User: A methionine on a helix of the bacterial phosphocarrier protein HPr sits in the middle of a nanobody's modelled binding site. What holds the two proteins together?

The HPr target: MTRKPHAQQPANGHAVVKDLTIVNRFGIHARPAALFVRTASQFACDIEVEKNGSTVSAKSIMGLLTLEGSQGSVIRIRARGADAKEAVAALQELIEKKFYED

The starting nanobody: QVQLQQSGGGLVQAGGSLRLSCAASGRNASKLPIGWFRQAPGKEREFVGGINWNGRSITYADSVRGRFTISRDDAKATVYLQMNSLKPEDTAVYYCATDDPDVVSDDVHANLIWGQGTQVTVSS

Predicted structure:
Amino acid sequence: MTRKPHAQQPANGHAVVKDLTIVNRFGIHARPAALFVRTASQFACDIEVEKNGSTVSAKSIMGLLTLEGSQGSVIRIRARGADAKEAVAALQELIEKKFYED
Amino acid sequence: QVQLQQSGGGLVQAGGSLRLSCAASGRNASKLPIGWFRQAPGKEREFVGGINWNGRSITYADSVRGRFTISRDDAKATVYLQMNSLKPEDTAVYYCATDDPDVVSDDVHANLIWGQGTQVTVSS
Repeated sequence: MTRKPHAQQPANGHAVVKDLTIVNRFGIHARPAALFVRTASQFACDIEVEKNGSTVSAKSIMGLLTLEGSQGSVIRIRARGADAKEAVAALQELIEKKFYED
Repeated sequence: QVQLQQSGGGLVQAGGSLRLSCAASGRNASKLPIGWFRQAPGKEREFVGGINWNGRSITYADSVRGRFTISRDDAKATVYLQMNSLKPEDTAVYYCATDDPDVVSDDVHANLIWGQGTQVTVSS
């Protein structure tokens, strides 16, 4: 059983923020949500995903499924912590690779 | 350790209504995001809809939008699925689920803690 990393409080409070467009055909359904969570969980930083005023943890499958991240949707990723830049870059790559679908 | 106890379900005529309940117990039970899934015979479990921990983000699958409503009662740590205008194709075992904080997997179902399942049968 794989444990999720525990988040540490960041030493510096600046967030890395990026708006990304969902480009895969069927959007963030169950499998993309699981991949997103696995990717986000590799990093210790606090990572949130926002769409249309709703904010969820990037490390919560149920949270991601409730955002309705369809193709063409813009989501905002906000990461705080020492590995925040790396986390955002990894999530951006996952989205740009269409969650390895298509 | 979180547990989900389901209730409700049964046999109903097409056009009828049922209300399913998912009562959570354990750590942070009243603050859990809860999703509903269903599994018809021979099919994989599919997402029906879900509600975030604060009740402000609620999503439905297109096949049930406008007919099903999700709500929560935080005092009872319970989430409800109100199913109206039921159709024979809604016949399935319905499961509630929440995040398992101890598991990270590519298999979405392995990442979740599941209720025991409730049969819903809609007769034509």

Expert: That methionine is the target's M62, surrounded by the binder's P33, F37, D99 and L112. D99 also hydrogen bonds to the target's S60 and the backbone of I61 and M62. The binder's F47 rests against L65, its S57 and T59 hydrogen bond to the backbone of T66, and its R65 and D106 form salt bridges with E68 and R38, respectively.

Every structure and binding outcome here comes from computation, not measurement. Numbering is sequential along each chain, with no antibody scheme. Each candidate is compared with the parent sequence, the best design so far.

User: Does T to S at position 98, in CDR3, reduce the binder's hold on the target?

Expert: No, the predicted hold is about the same. Threonine only grazes the target's M62, and so does serine, so the lost methyl group seems to contribute little.

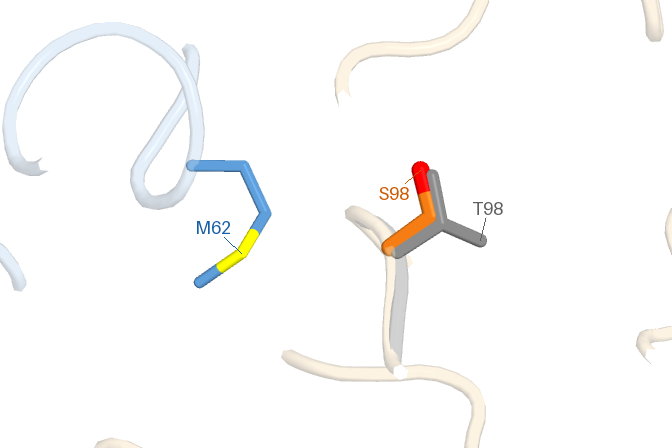
T to S at position 98 beside the target's M62, with the old side chain gray, the new one orange and target residues blue. In every panel, a dashed line is a polar contact in that particular model; some don't hold up in repeat predictions, and the text doesn't count them.

User: Is the candidate with I to F at position 34, in CDR1, going to bind worse?

Expert: No, it is expected to bind about equally. The ring remains at the fringe of the target's M62, as isoleucine does, and adds no packing.

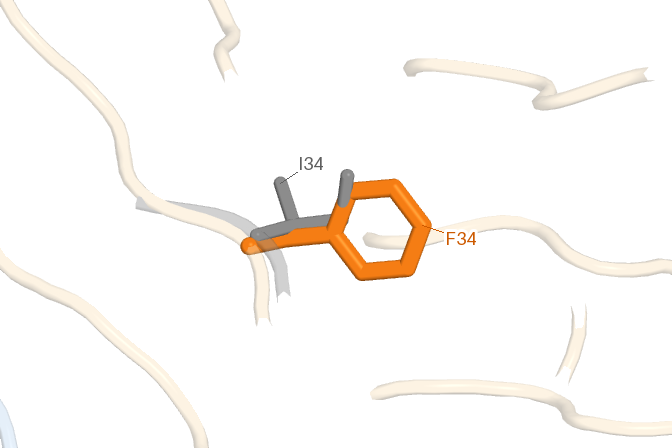
I to F at position 34, with no target residue close enough to draw.

User: Estimate whether N to S at position 54, in CDR2, improves, impairs or maintains binding.

Expert: It likely maintains binding in the model. Neither small polar residue keeps a lasting contact with HPr.

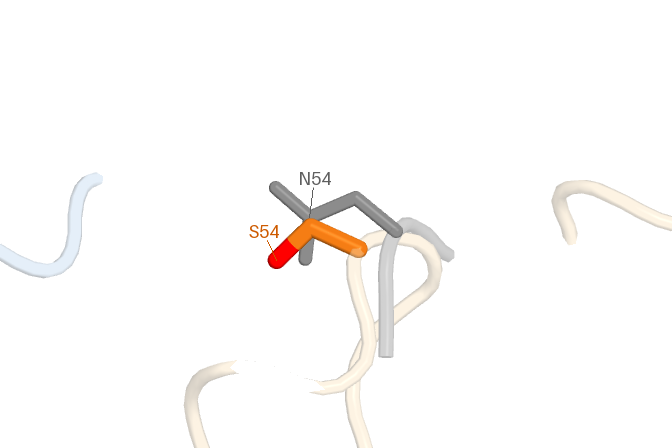
N to S at position 54, with no target residue near enough to show.

User: Is P to H at position 33, in CDR1, deleterious?

Expert: No, it is predicted to be advantageous. Proline lies against the target's M62, and histidine keeps that contact while extending to G63. Glycine has no side chain, so it plausibly leaves an open surface for the flat ring to cover. H33 enters the parent sequence.

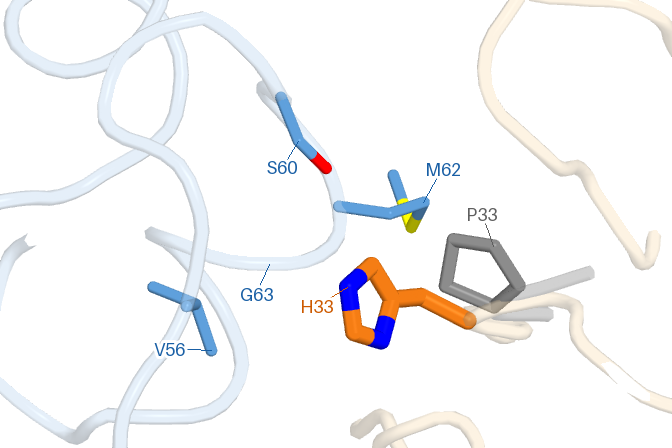
P to H at position 33 with the target's V56, S60, M62 and G63.

User: Is A to V at position 110, in CDR3, predicted to strengthen binding?

Expert: No, predicted binding appears comparable. Neither residue settles against HPr, so the extra hydrophobic bulk has no apparent partner.

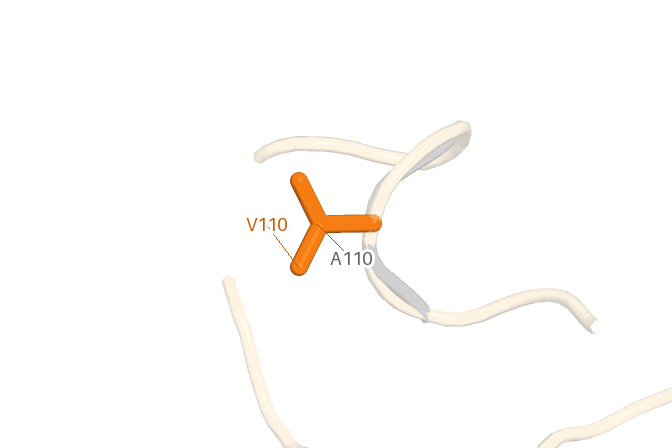
A to V at position 110, with no target residue in drawing range.

User: Evaluate V to F at position 108, in CDR3: better binder, worse or equivalent?

Expert: A better binder, by prediction. Valine contacts the target's A30 and I61, while phenylalanine also reaches A34 and L65. These helical residues form a nonpolar patch, and the broad ring probably shields more of it from water. F108 is carried forward.

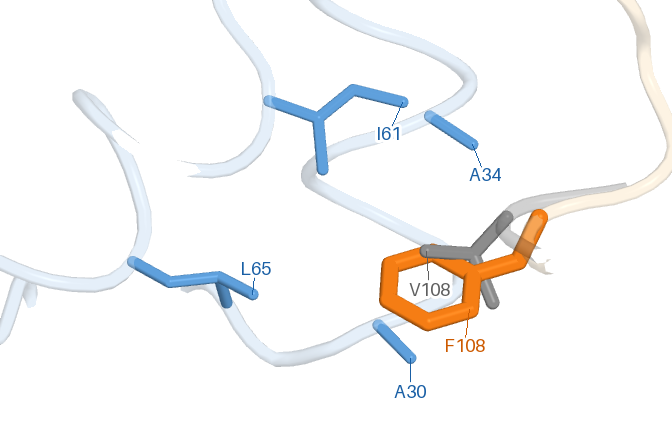
V to F at position 108 with the target's A30, A34, I61 and L65.

User: Does D to R at position 102, in CDR3, loosen the hold?

Expert: No, the modelled hold is essentially unaffected. The charge reverses, but neither side chain has a stable partner on HPr. The parent sequence keeps D102.

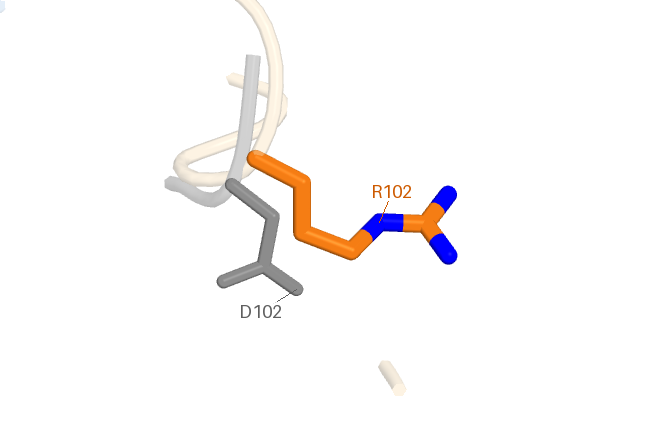
D to R at position 102, with no target residue close enough to draw.

User: Will D to R at position 102 together with F to L at position 108 bind worse?

Expert: Yes, predicted binding is worse. R102 again finds no lasting contact. Leucine keeps the target's A30 and I61 but gives up A34 and L65. Since the arginine is neutral alone, suspicion falls on the leucine.

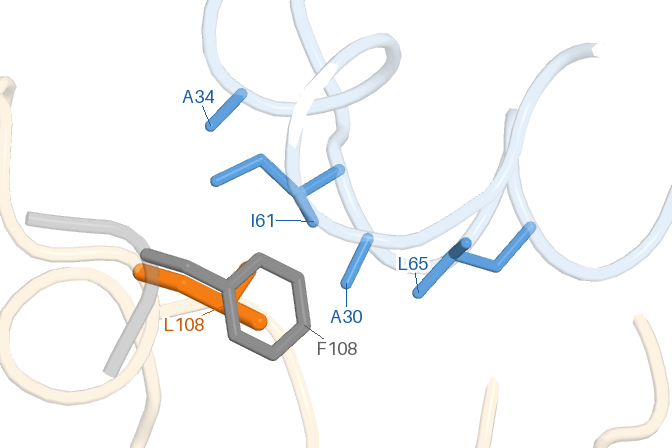
F to L at position 108 with the target's A30, A34, I61 and L65.

User: Estimate the effect of F to L at position 108 by itself.

Expert: It likely impairs binding in the model, so this swap is enough to cause a decline. Leucine touches only the target's A30 and I61, as valine does. Being hydrophobic seems insufficient without the ring's reach, and F108 stays.

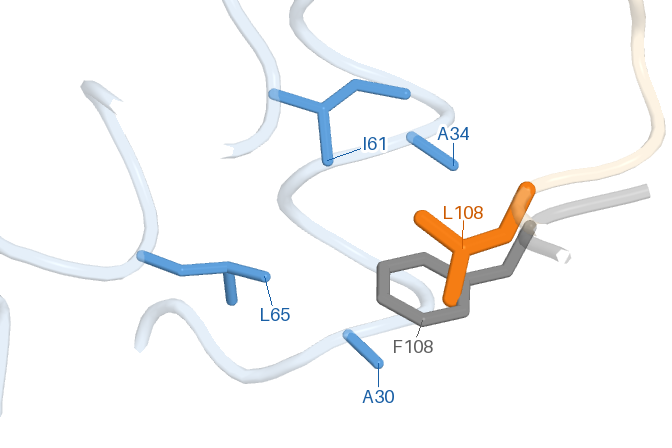
The lone F to L swap at position 108 beside the target's A30, A34, I61 and L65.

User: Is N to Y at position 52, in CDR2, deleterious?

Expert: No, it is computed to be neutral, although the contacts shift considerably. Asparagine lies against the target's T66. Tyrosine instead meets the target's V56 and G63 and hydrogen bonds to the backbone of the target's S57.

Nearby, the binder's R56, S57 and T59 gain hydrogen bonds with the target's S54, T66 and E68, respectively. However, H33 loses G63, and T59 loses its bond to the T66 backbone. Gains and losses may cancel, and the swap is not kept.

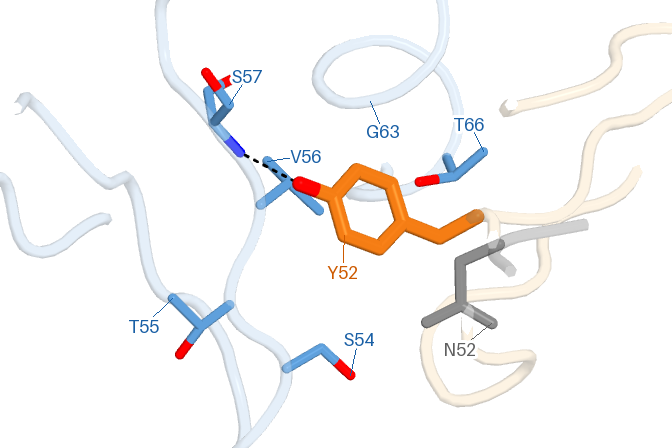
N to Y at position 52 with the target's S54, T55, V56, S57, G63 and T66.

User: Is N to S at position 52, combined with D to R at position 102, predicted to bind more strongly?

Expert: Yes, it appears stronger in the prediction. Serine only brushes the target's T66, where asparagine packs, and the binder's S57 now settles against T66. R102 still has no steady partner.

A smaller residue at 52 may let CDR2 seat more closely. The arginine's neutrality alone fits that idea, but serine is not tried separately, so the gain belongs to the pair. Both swaps join the parent sequence.

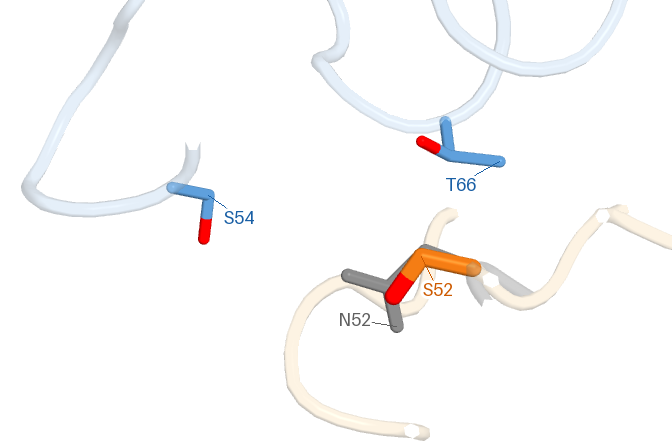
N to S at position 52 with the target's S54 and T66.

User: Evaluate F to L at position 108 in this new parent sequence.

Expert: A worse binder, as modelled. Here phenylalanine contacts the target's A30, I61 and L65, and leucine loses L65. That loss is common to all the leucine candidates, suggesting that reaching L65 is much of the ring's value. F108 remains.

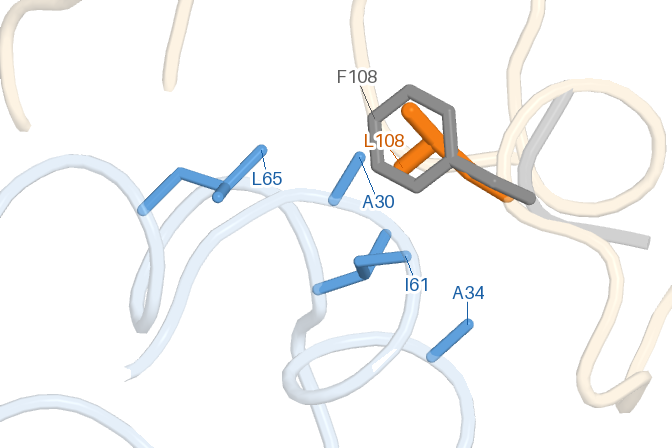
F to L at position 108 among the target's A30, A34, I61 and L65.

User: Does I to Y at position 34 weaken the hold?

Expert: No, the expected hold is much the same. Like isoleucine and phenylalanine, tyrosine merely skims the target's M62, and its hydroxyl adds no bond to HPr.

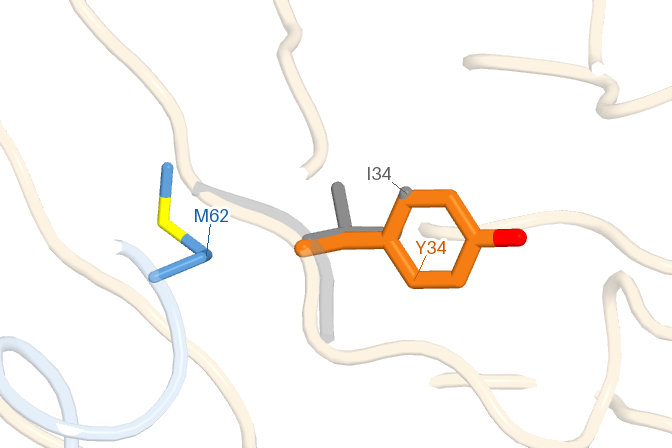
I to Y at position 34 near the target's M62.

User: Is R to N at position 56, in CDR2, going to bind worse?

Expert: No, about equally, by prediction. Arginine has only slight contact with the target's S54, whereas asparagine gives a backbone hydrogen bond there. A bond at this edge of the site may be worth little more than the water it replaces. R56 stays.

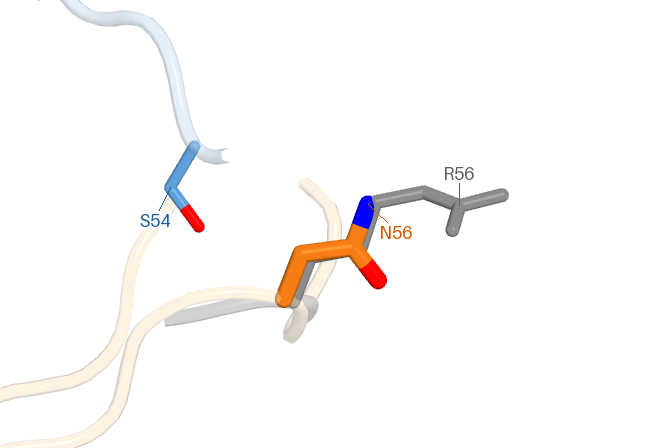
R to N at position 56 with the target's S54.

User: Estimate whether I to L at position 51, in CDR2, improves, impairs or maintains binding.

Expert: It likely maintains predicted binding. Both isomers sit at the margin of the target's T66. The binder's S57 gains a hydrogen bond to T66, without an evident benefit, and I51 stays.

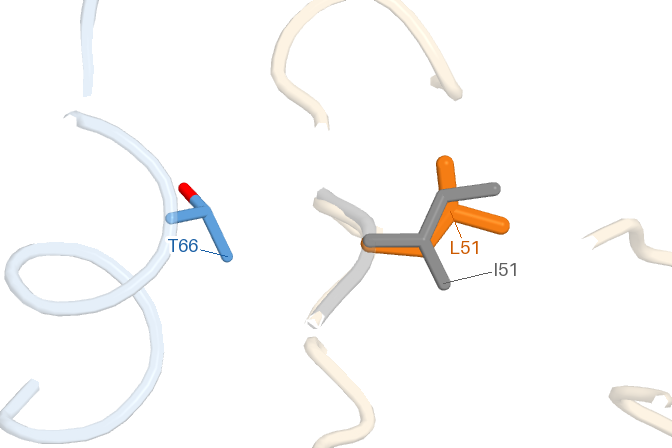
I to L at position 51 with the target's T66.

User: Is G to W at position 35, in CDR1, together with D to Y at position 106, in CDR3, deleterious?

Expert: Yes, it is predicted to be severely deleterious. In the parent sequence, G35 just touches the target's M62, while D106 lies against R38 and pairs with its charge. This candidate yields no reliable bound structure, so its contacts are unknown. Crowding near M62 and loss of the salt bridge are both plausible causes.

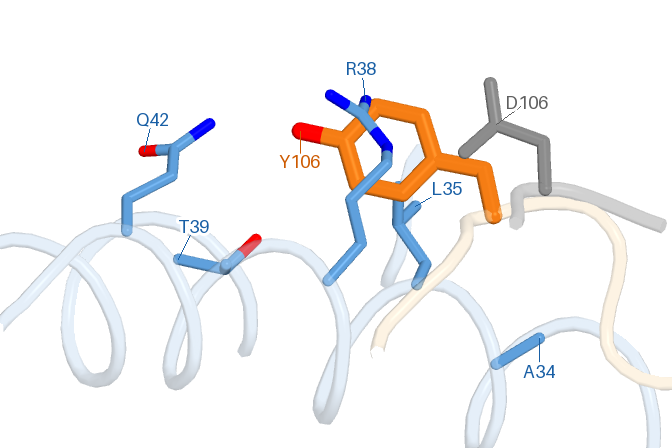
D to Y at position 106, laid onto the parent sequence's pose, with the target's A34, L35, R38, T39 and Q42.

User: Is G to M at position 35 with D to I at position 106 predicted to bind more strongly?

Expert: No, it appears to bind far more weakly in the model, again without a trustworthy placement. Methionine adds bulk near the target's M62, and isoleucine cannot form a salt bridge with R38. The two effects cannot be separated here, and neither swap is kept.

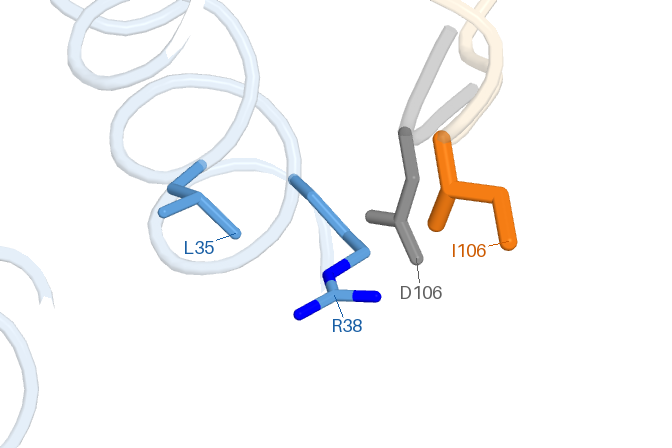
D to I at position 106 with the target's L35 and R38.

User: Evaluate G to W at position 35 alone.

Expert: A far worse binder, by prediction. Even with D106 intact, no dependable complex emerges. Glycine probably leaves room that the target's M62 needs, which would fit the methionine result too. Tryptophan alone suffices for the collapse, so the cost of replacing D106 remains unknown.

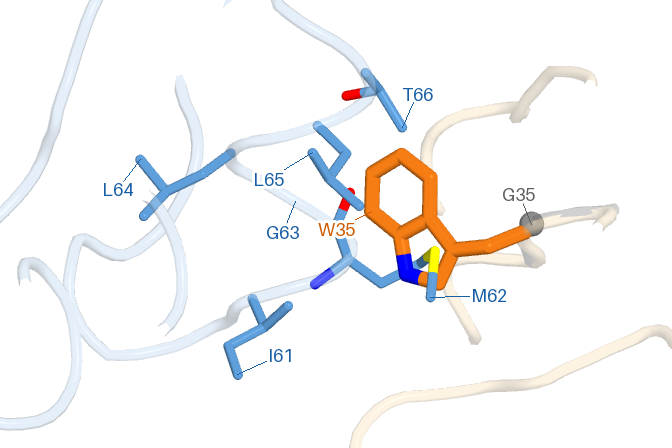
G to W at position 35, laid onto the parent sequence's pose, with the target's I61, M62, G63, L64, L65 and T66.

User: Which design is best overall?

Expert: The one carrying H33, S52, R102 and F108. It is predicted to bind far better than the starting nanobody, with a confidently modelled interface.

Its sequence is: QVQLQQSGGGLVQAGGSLRLSCAASGRNASKLHIGWFRQAPGKEREFVGGISWNGRSITYADSVRGRFTISRDDAKATVYLQMNSLKPEDTAVYYCATDDPRVVSDDFHANLIWGQGTQVTVSS

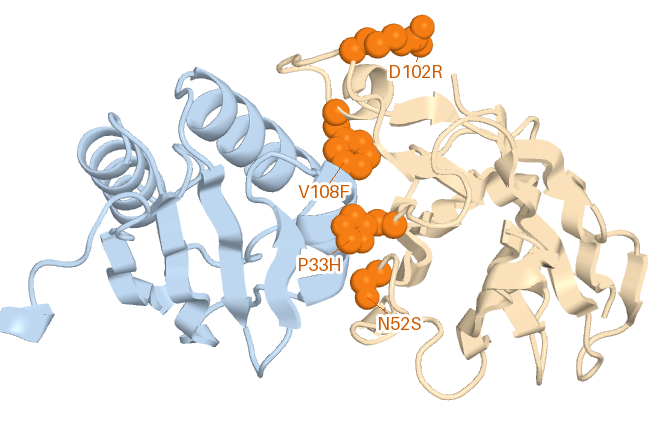
The final complex, with the target pale blue, the binder pale orange and side chains that differ from the start as orange spheres.

User: What does this target want from a binder?

Expert: The predictions favor close coverage of the helix bearing the target's I61, M62, G63 and L65. On the binder, that means histidine at 33 to span M62 and G63, and phenylalanine at 108 to span A30, I61 and L65. They also favor a small serine at 52 near the target's T66, at least when paired with R102.

Other binder residues carry the interface without being individually tested. F37 and L112 pack around M62, F47 against L65, N111 against I61, and V104 against R38 and S41. D99 anchors the target's S60 and the adjoining backbone, S57 and T59 hydrogen bond to T66, and R65 and D106 supply opposite charges for E68 and R38.

The swaps tried at binder positions 34, 51, 54, 56, 98 and 110 make little predicted difference, even when they add hydrogen bonds. The predictions argue against shrinking F108 to leucine or valine, and most strongly against putting a bulky side chain in place of G35.